Design review of a minibinder against fungal 3,4-dihydroxy-2-butanone 4-phosphate synthase

Target sequence: MFDSIEAALDDFRVGRFVIIMDDETRENEGDLVLAAQYMTPEKMAFMVRYTSGLVCVPLTAERLDLLDIPMMVACNTDKMKTAYTVTVDFNETSTGISARDRALTVRMLVDPSVTDPQLFNRPGHVLPLKAREGGVLVRQGHTEAAIDADMCKLSGLHLGAAICELVKEDGSMSRRDDCLIFSKEYNIRIITIHSLIEYIQSKNEK

Starting binder sequence: MSRLERFMRMFREQLGLDPDDPEDEEFLRRFERMMRRIGRAGLFEDGEFTPEERREERELWQEYKEKQEAYRERRARR

The predicted pose of the binder on its target:
Amino acid sequence: MFDSIEAALDDFRVGRFVIIMDDETRENEGDLVLAAQYMTPEKMAFMVRYTSGLVCVPLTAERLDLLDIPMMVACNTDKMKTAYTVTVDFNETSTGISARDRALTVRMLVDPSVTDPQLFNRPGHVLPLKAREGGVLVRQGHTEAAIDADMCKLSGLHLGAAICELVKEDGSMSRRDDCLIFSKEYNIRIITIHSLIEYIQSKNEK
Amino acid sequence: MSRLERFMRMFREQLGLDPDDPEDEEFLRRFERMMRRIGRAGLFEDGEFTPEERREERELWQEYKEKQEAYRERRARR
């Protein structure tokens, strides 16, 4: 059973993971999602343990421009697909790869005191994503759901999150039932992008 | 299809790589393997790559830059 949006926001706001599921007719994936400002080495290790480990960080276009982090591919001809930027490491990491190093990079990507583009090495081991302006109402994906107009904004947090898709022990993608079992086992709230959209629309009518 | 597989499909398309060119296919396989290594880093050890893996990582990023520039040049001529 999926949780209410308000229960998920209560957890998200205080630095707990939530799971966000997309539609079975879309990708049928569940992502672990954490507000980037709350990332720690321990939380990164948990994330890497139970996901694909390719940790993405949705950020606003404004934040990416400020940090001078460009799109990974020069020709942005596929506007409907996930908008990967060049990967980064914060320059005070050692290898950039460990859970400790990736947690630092994730935190620094959203820290408002960090404004100097030279503090990030390119390429690196954390994968920023460019969130579409207008959020999940404009593009119904995990990128937008995690940060831009939605979970981070609704929670009053810095705009950026760490996301990564849940996998089963054999490395295959966790689907709806797998994610529901994981949610119950680890006491992590689980919501759908569809419910988040409805929630936002209901708030906008007031 | 996994998120990495979707990424690799988009990556091929946006770099203008030819599915019938064996060099492009080998590059994509090596790049995907590198991405999988990054994803697995830290599961059992603190994410240490061997010197050989680090060298391959640097080579792949250089090859990526070369393919990106070649694609830009082809599009600029057309």

The structures and binding effects described here, however plausible, were computed and not measured.

In the first trial, the predicted verdict on histidine in place of the binder's Gly39 was greatly reduced binding. The glycine, in helix 2, had only grazed target Val48, Ser52, Gly53 and Leu54. Histidine packed against the first three and hydrogen-bonded to the Ser52 backbone, but binder Ile38 lost target Leu54, and binder Tyr64 stopped packing on target Met72. The ring probably crowded a close approach between the proteins. The starting design remained the parent.

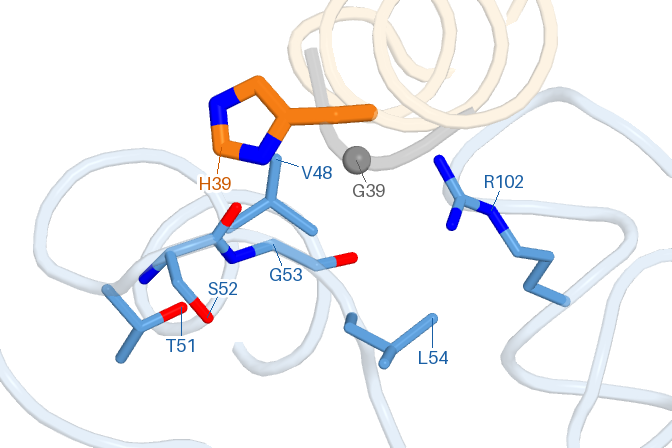
Histidine (orange) in place of Gly39 (gray), with target Val48, Ser52, Gly53 and Leu54 in blue. In every panel, a dashed line is a polar contact in that particular model; the discussion ignores those that don't recur across predictions.

Trial 2 put leucine in place of Arg72, in helix 3, and predicted binding moved in neither direction. Leucine rested against target Ala74, which arginine had scarcely reached, and binder Glu48 gained a hydrogen bond to target Thr95. A small nonpolar contact here was apparently worth little, and the substitution was not kept.

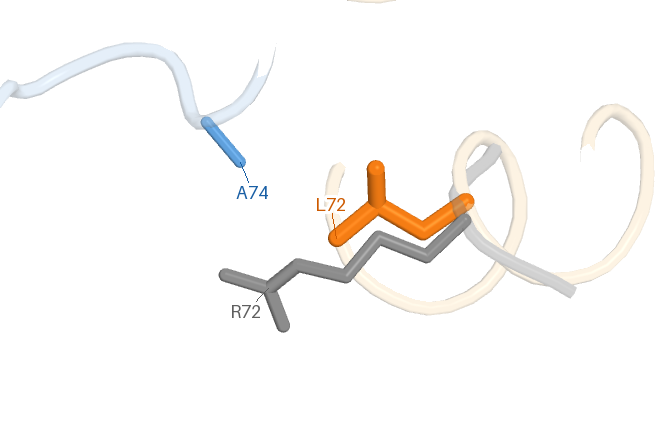
Leucine in place of Arg72, with target Ala74.

In trial 3, lysine in place of Leu43, together with tyrosine in place of Trp61, boosted predicted binding. In the loop between helices 2 and 3, Lys43 kept leucine's packing on target Val48 and Arg49 and added hydrogen bonds to the backbone of Val48, Arg49 and Thr51. Lysine's amino group is well suited to exposed carbonyl oxygens. In helix 3, Tyr61 extended tryptophan's contact with target Pro123 to Val86 and Arg122. Neither substitution could be credited alone, and both entered the new parent.

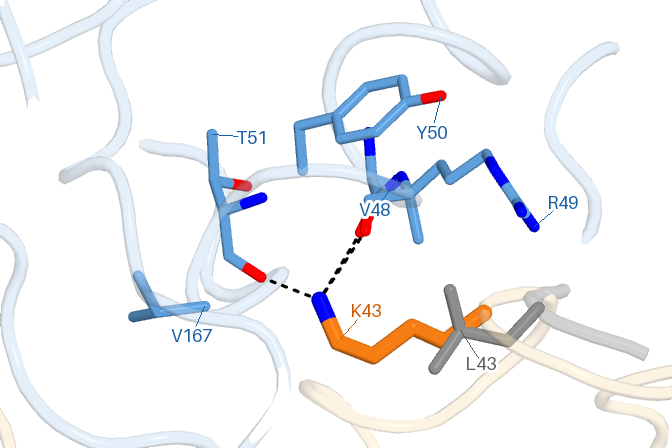
Lysine in place of Leu43, with target Val48, Arg49 and Thr51.

The variant in trial 4, with glutamate in place of Lys43, was predicted to have lower affinity. Lysine's packing and its hydrogen bonds to the target backbone vanished, and glutamate held no lasting contact. A carboxylate cannot donate hydrogen bonds to carbonyl oxygens, which likely explained the loss. Lys43 stayed.

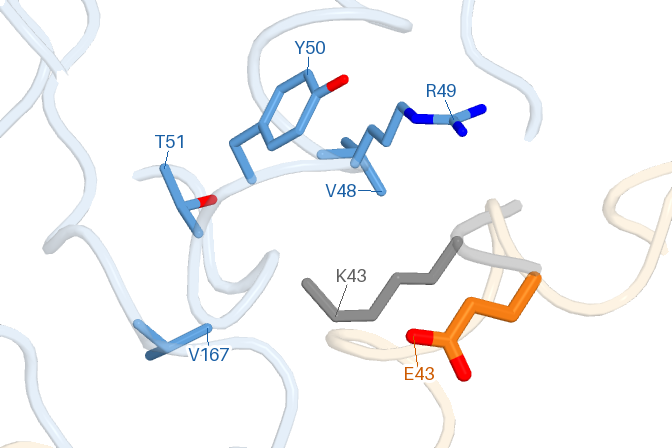
Glutamate in place of Lys43, with target Val48, Arg49 and Thr51.

In trial 5, leucine in place of Lys43 and asparagine in place of Gly47 yielded a binder expected to grip the target less firmly than the parent. Leucine packed only on target Arg49, without lysine's hydrogen bonds, while loop position 47 merely brushed target Ile97 both before and after. Binder Tyr61 also lost target Arg122. The missing hydrogen bonds were a plausible cause, though replacing a flexible glycine may have contributed. Both substitutions were dropped.

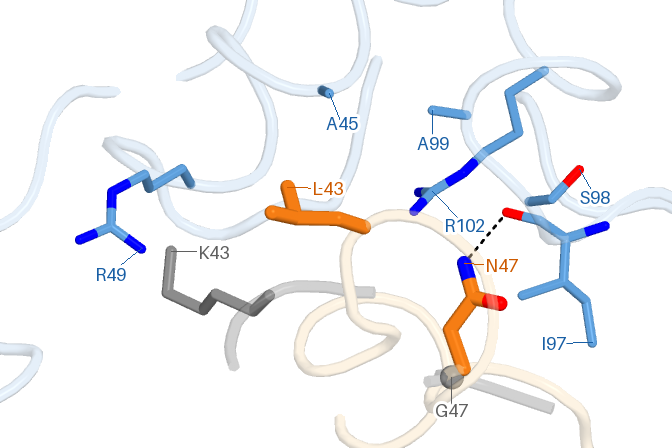
Leucine in place of Lys43 and asparagine in place of Gly47, with target Arg49 and Ile97 and the old binder overlaid on the new pose.

Trial 6 looked at serine in place of Ile38, and the predicted call was reduced binding. This helix 2 isoleucine had lain against target Leu54 and His125. Serine gave up both, making only a hydrogen bond from its backbone to target Arg102, and binder Lys43 lost hold of target Val48. The site seemed to need more nonpolar bulk than serine offered, and Ile38 was retained.

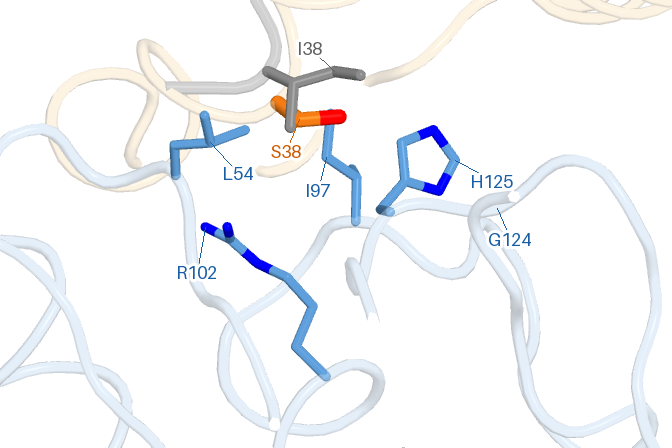
Serine in place of Ile38, with target Leu54, Arg102 and His125.

In trial 7, the computed verdict on threonine in place of Phe11 was much weaker binding. The phenylalanine, in helix 1, had covered target Met72 and Val73, whereas threonine hardly reached Met72. The binder shifted, its Arg6 losing the salt bridge to target Glu29 and its Gln14 leaving target Val73, although its Phe7 found new packing. The large ring probably helped seat the whole helix. The parent was unchanged.

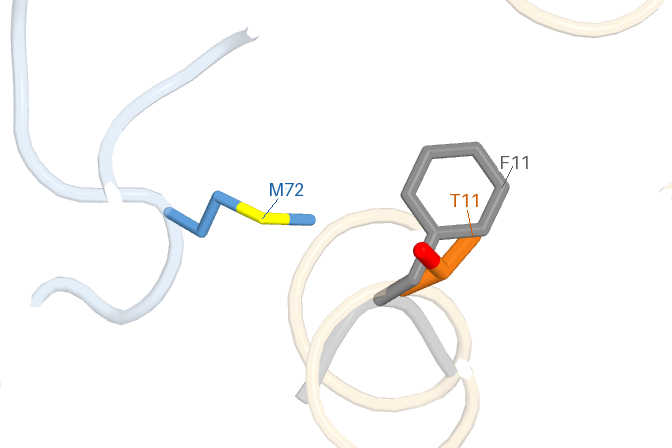
Threonine in place of Phe11, with target Met72 and the old binder overlaid on the new pose.

Trial 8 combined methionine in place of Gln14 with isoleucine in place of Tyr61, and predicted binding went sharply downward. Position 14, in helix 1, traded target Val73 for Met72. Ile61 kept target Pro123 but lost Val86 and Arg122, and binder Tyr64 lost both its packing and its hydrogen bond at target Met72. Either the shorter isoleucine or a methionine intruding near Met72 could have unsettled helix 3. Neither was carried forward.

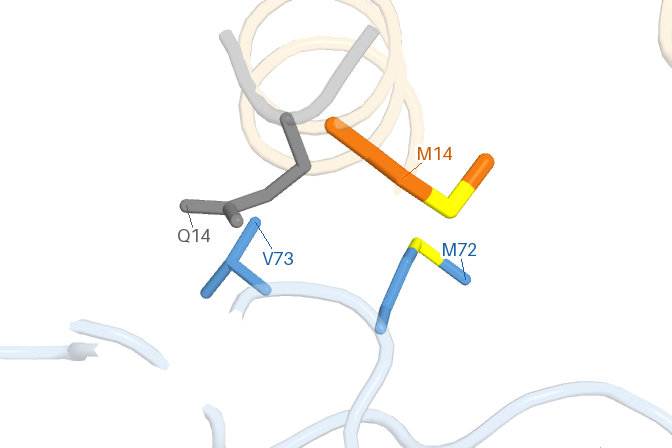
Methionine in place of Gln14, with target Met72 and Val73 and the old binder overlaid on the new pose.

In trial 9, arginine in place of Tyr61, along with leucine in place of Tyr64, greatly reduced modelled binding. Arg61 stayed on target Pro123 and hydrogen-bonded to His125, but gave up Val86 and Arg122. Leu64, lacking tyrosine's reach and hydroxyl, lost the packing and hydrogen bond at target Met72, and binder Gln68 lost its bond to that residue's backbone too. Helix 3 appeared to depend on one or both tyrosines, and both stayed.

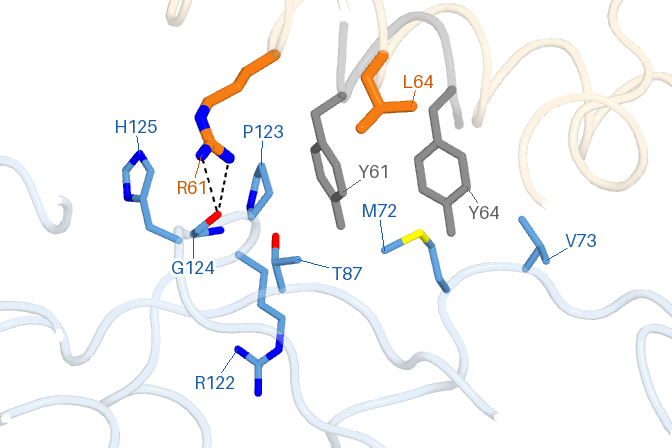
Arginine in place of Tyr61 and leucine in place of Tyr64, with target Met72, Arg122, Pro123 and His125.

Trial 10's variant, with aspartate in place of Glu57, was computed to be affinity-lowering. The glutamate, in helix 3, had hydrogen-bonded to target His125, while aspartate made no stable contact. With the same charge but one methylene fewer, it was presumably too short, and it was not kept.

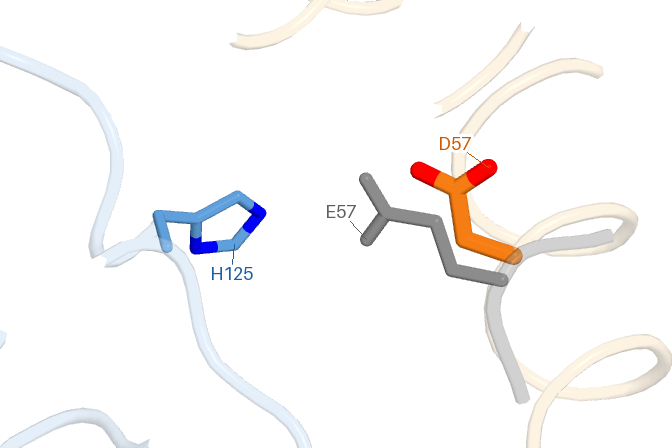
Aspartate in place of Glu57, with target His125.

In trial 11, lysine in place of Glu57 yielded a binder predicted to hold the target about as firmly as the parent did. Lysine also hydrogen-bonded to target His125, and it packed against His125 and Pro123. That the charge could be reversed suggested that reach and hydrogen bonding mattered more here. With no clear gain, Glu57 remained.

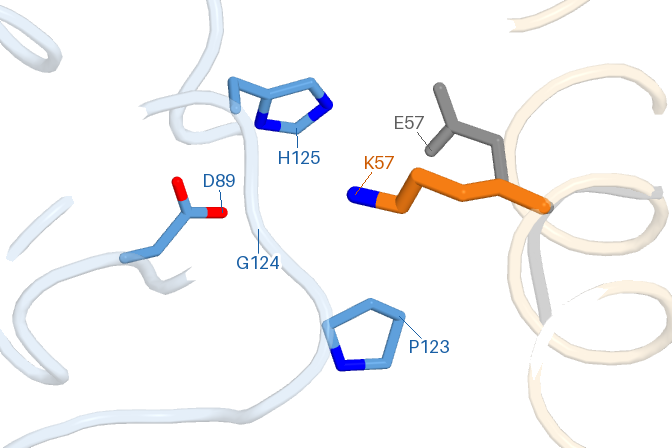
Lysine in place of Glu57, with target Pro123 and His125.

Trial 12 examined aspartate in place of Phe49, and the prediction was enhanced binding. This loop phenylalanine had packed only on target Ile97. Aspartate kept that contact, packed on target Thr95, bonded to it through the binder backbone and hydrogen-bonded to target His125. A small polar residue seemed to match these polar neighbours better, even though binder Glu48 came close to the like-charged target Asp101. Asp49 joined the parent.

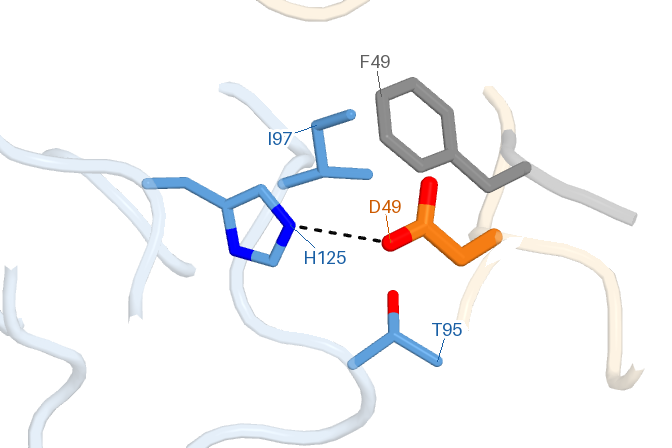
Aspartate in place of Phe49, with target Thr95, Ile97 and His125.

In trial 13, the modelled verdict on phenylalanine in place of Lys43 was reduced binding. Lysine's hydrogen bonds to the backbone of target Val48, Arg49 and Thr51 disappeared, and the ring only skimmed Val48 and Arg49. Nonpolar bulk seemed a poor exchange for a hydrogen-bond donor, and lysine stayed.

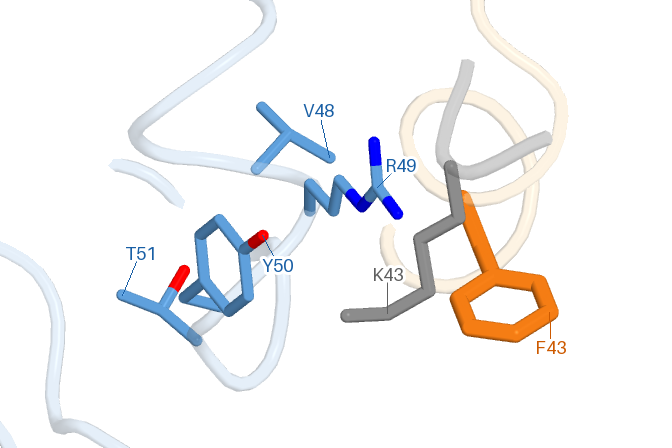
Phenylalanine in place of Lys43, with target Val48, Arg49 and Thr51.

Trial 14 put glutamine in place of Glu57, and predicted binding moved upward. Glutamine left target His125 to pack on Pro123 and hydrogen-bond to the Gly124 backbone. Binder Asp46 gained packing on target Ser98 and a bond to the Ala99 backbone, while binder Lys43 stopped packing on target Val48. The amide preserved glutamate's reach, could donate a hydrogen bond and may have relieved repulsion from the binder's Asp49. This variant became the parent.

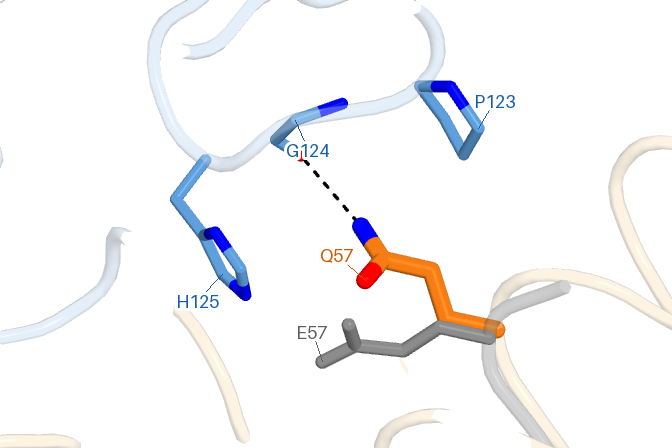
Glutamine in place of Glu57, with target Pro123, Gly124 and His125.

In trial 15, proline in place of Lys43 reduced predicted binding. Proline packed on target Ala45 and made a backbone-to-backbone hydrogen bond with Ala99, but lysine's bonds were gone. Binder Ala41 also lost target Arg102, and binder Asp46 lost target Ser98 and Ala99. Besides lacking a side-chain donor, proline probably reshaped the loop. It was not kept.

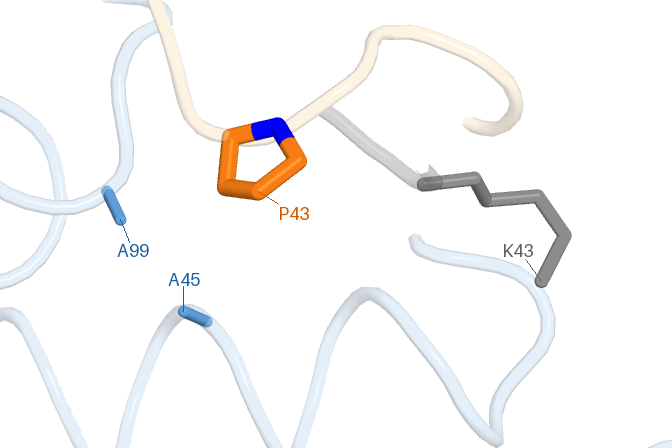
Proline in place of Lys43, with target Ala45 and Ala99 and the old binder overlaid on the new pose.

The variant in trial 16, with methionine in place of Arg6 and asparagine in place of Asp49, was predicted to lower affinity. Arg6, in helix 1, had formed salt bridges with target Glu27 and Glu29, whereas methionine found no steady partner. Asn49 kept most of aspartate's contacts but lost the backbone bond to target Thr95. Removing a positive charge beside acidic residues seemed the likelier cause, though the pairing left this open. Both were discarded.

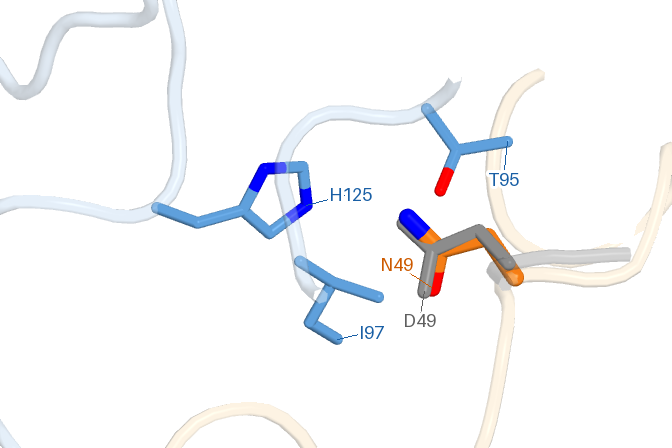
Asparagine in place of Asp49, with target Thr95, Ile97 and His125.

In trial 17, histidine in place of Arg3 gave a binder expected to grip less firmly than the parent. The arginine, early in helix 1, had made salt bridges with target Glu27, Glu29, Asp31 and Glu165. Histidine packed on target Cys56 and Glu165 and hydrogen-bonded to Tyr84 and Glu165, but made no salt bridges. Being shorter and mostly neutral, it probably could not satisfy this acidic cluster. Arg3 stayed.

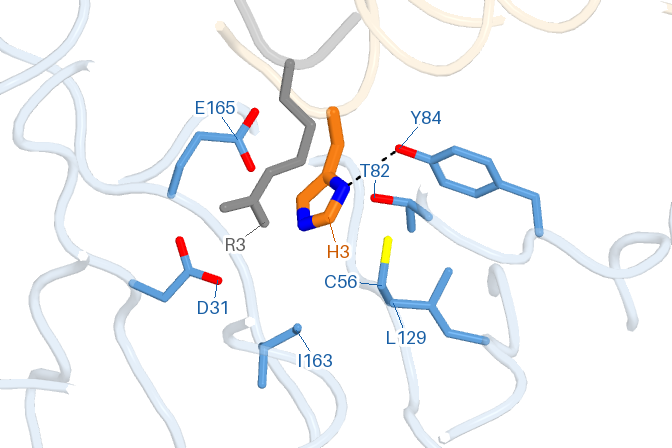
Histidine in place of Arg3, with target Asp31, Cys56, Tyr84 and Glu165.

Trial 18 looked at phenylalanine in place of Asp49 with tryptophan in place of Tyr61, and the predicted call was weaker binding. Phe49 packed on target Ile97 and His125 but lost aspartate's hydrogen bonds. Trp61 kept target Pro123 and exchanged Val86 and Arg122 for Met72 and Thr87. The result agreed with trial 12's preference for aspartate, but did not isolate the effect of tryptophan. Neither substitution was kept.

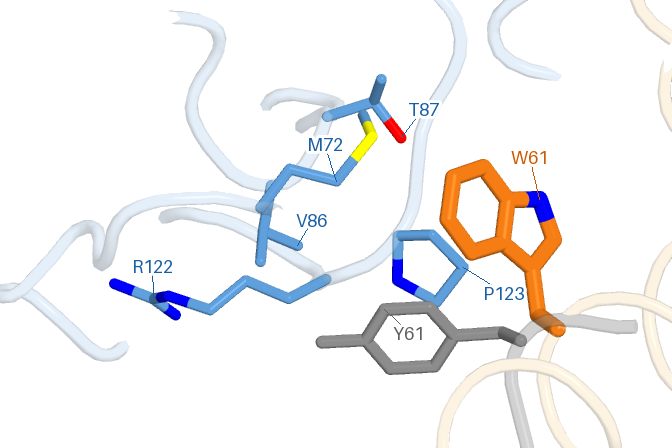
Tryptophan in place of Tyr61, with target Met72, Val86, Thr87, Arg122 and Pro123.

The best design overall was that of trial 14, carrying Lys43, Asp49, Gln57 and Tyr61. It was predicted to bind far better than the starting design, with a confidently modelled interface.

Final binder sequence: MSRLERFMRMFREQLGLDPDDPEDEEFLRRFERMMRRIGRAGKFEDGEDTPEERREQRELYQEYKEKQEAYRERRARR

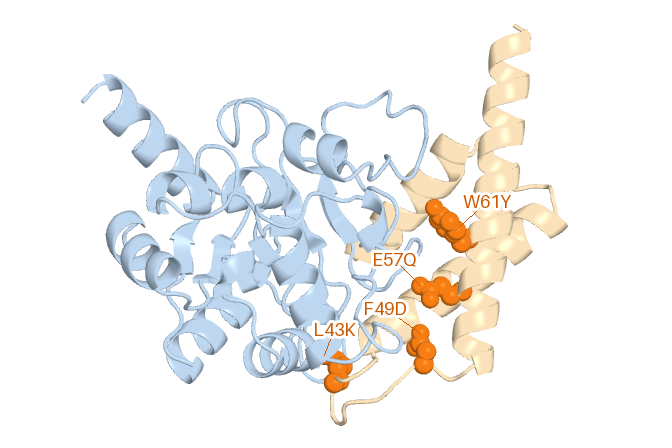
The final complex, with the target in pale blue, the binder in pale orange and the side chains that differ from the start as orange spheres.

On helix 1, the predictions favored long, positive side chains facing the target's Glu27, Glu29, Asp31 and Glu165, as in binder Arg3 and probably Arg6, and a large nonpolar residue, Phe11, against target Met72. On helix 2, they favored Ile38 against target Leu54 and His125, with glycine beside it at 39. In the loop, they preferred lysine at 43 for the backbone of target Val48, Arg49 and Thr51, and aspartate at 49 for target Thr95 and His125. On helix 3, they favored a long polar residue at 57, glutamine being the best tried, near target Pro123 and Gly124. Tyrosines at 61 and 64, facing target Pro123 and Met72, also appeared useful, though neither was changed alone.

The predictions argued against histidine's bulk at binder position 39, small polar residues at 11 and 38, a shortened side chain at 57, loss of charge at 3, and acidic or nonpolar residues at 43. New contacts often failed to raise predicted binding, particularly when they came at the expense of established packing, salt bridges or hydrogen bonds to the target's backbone.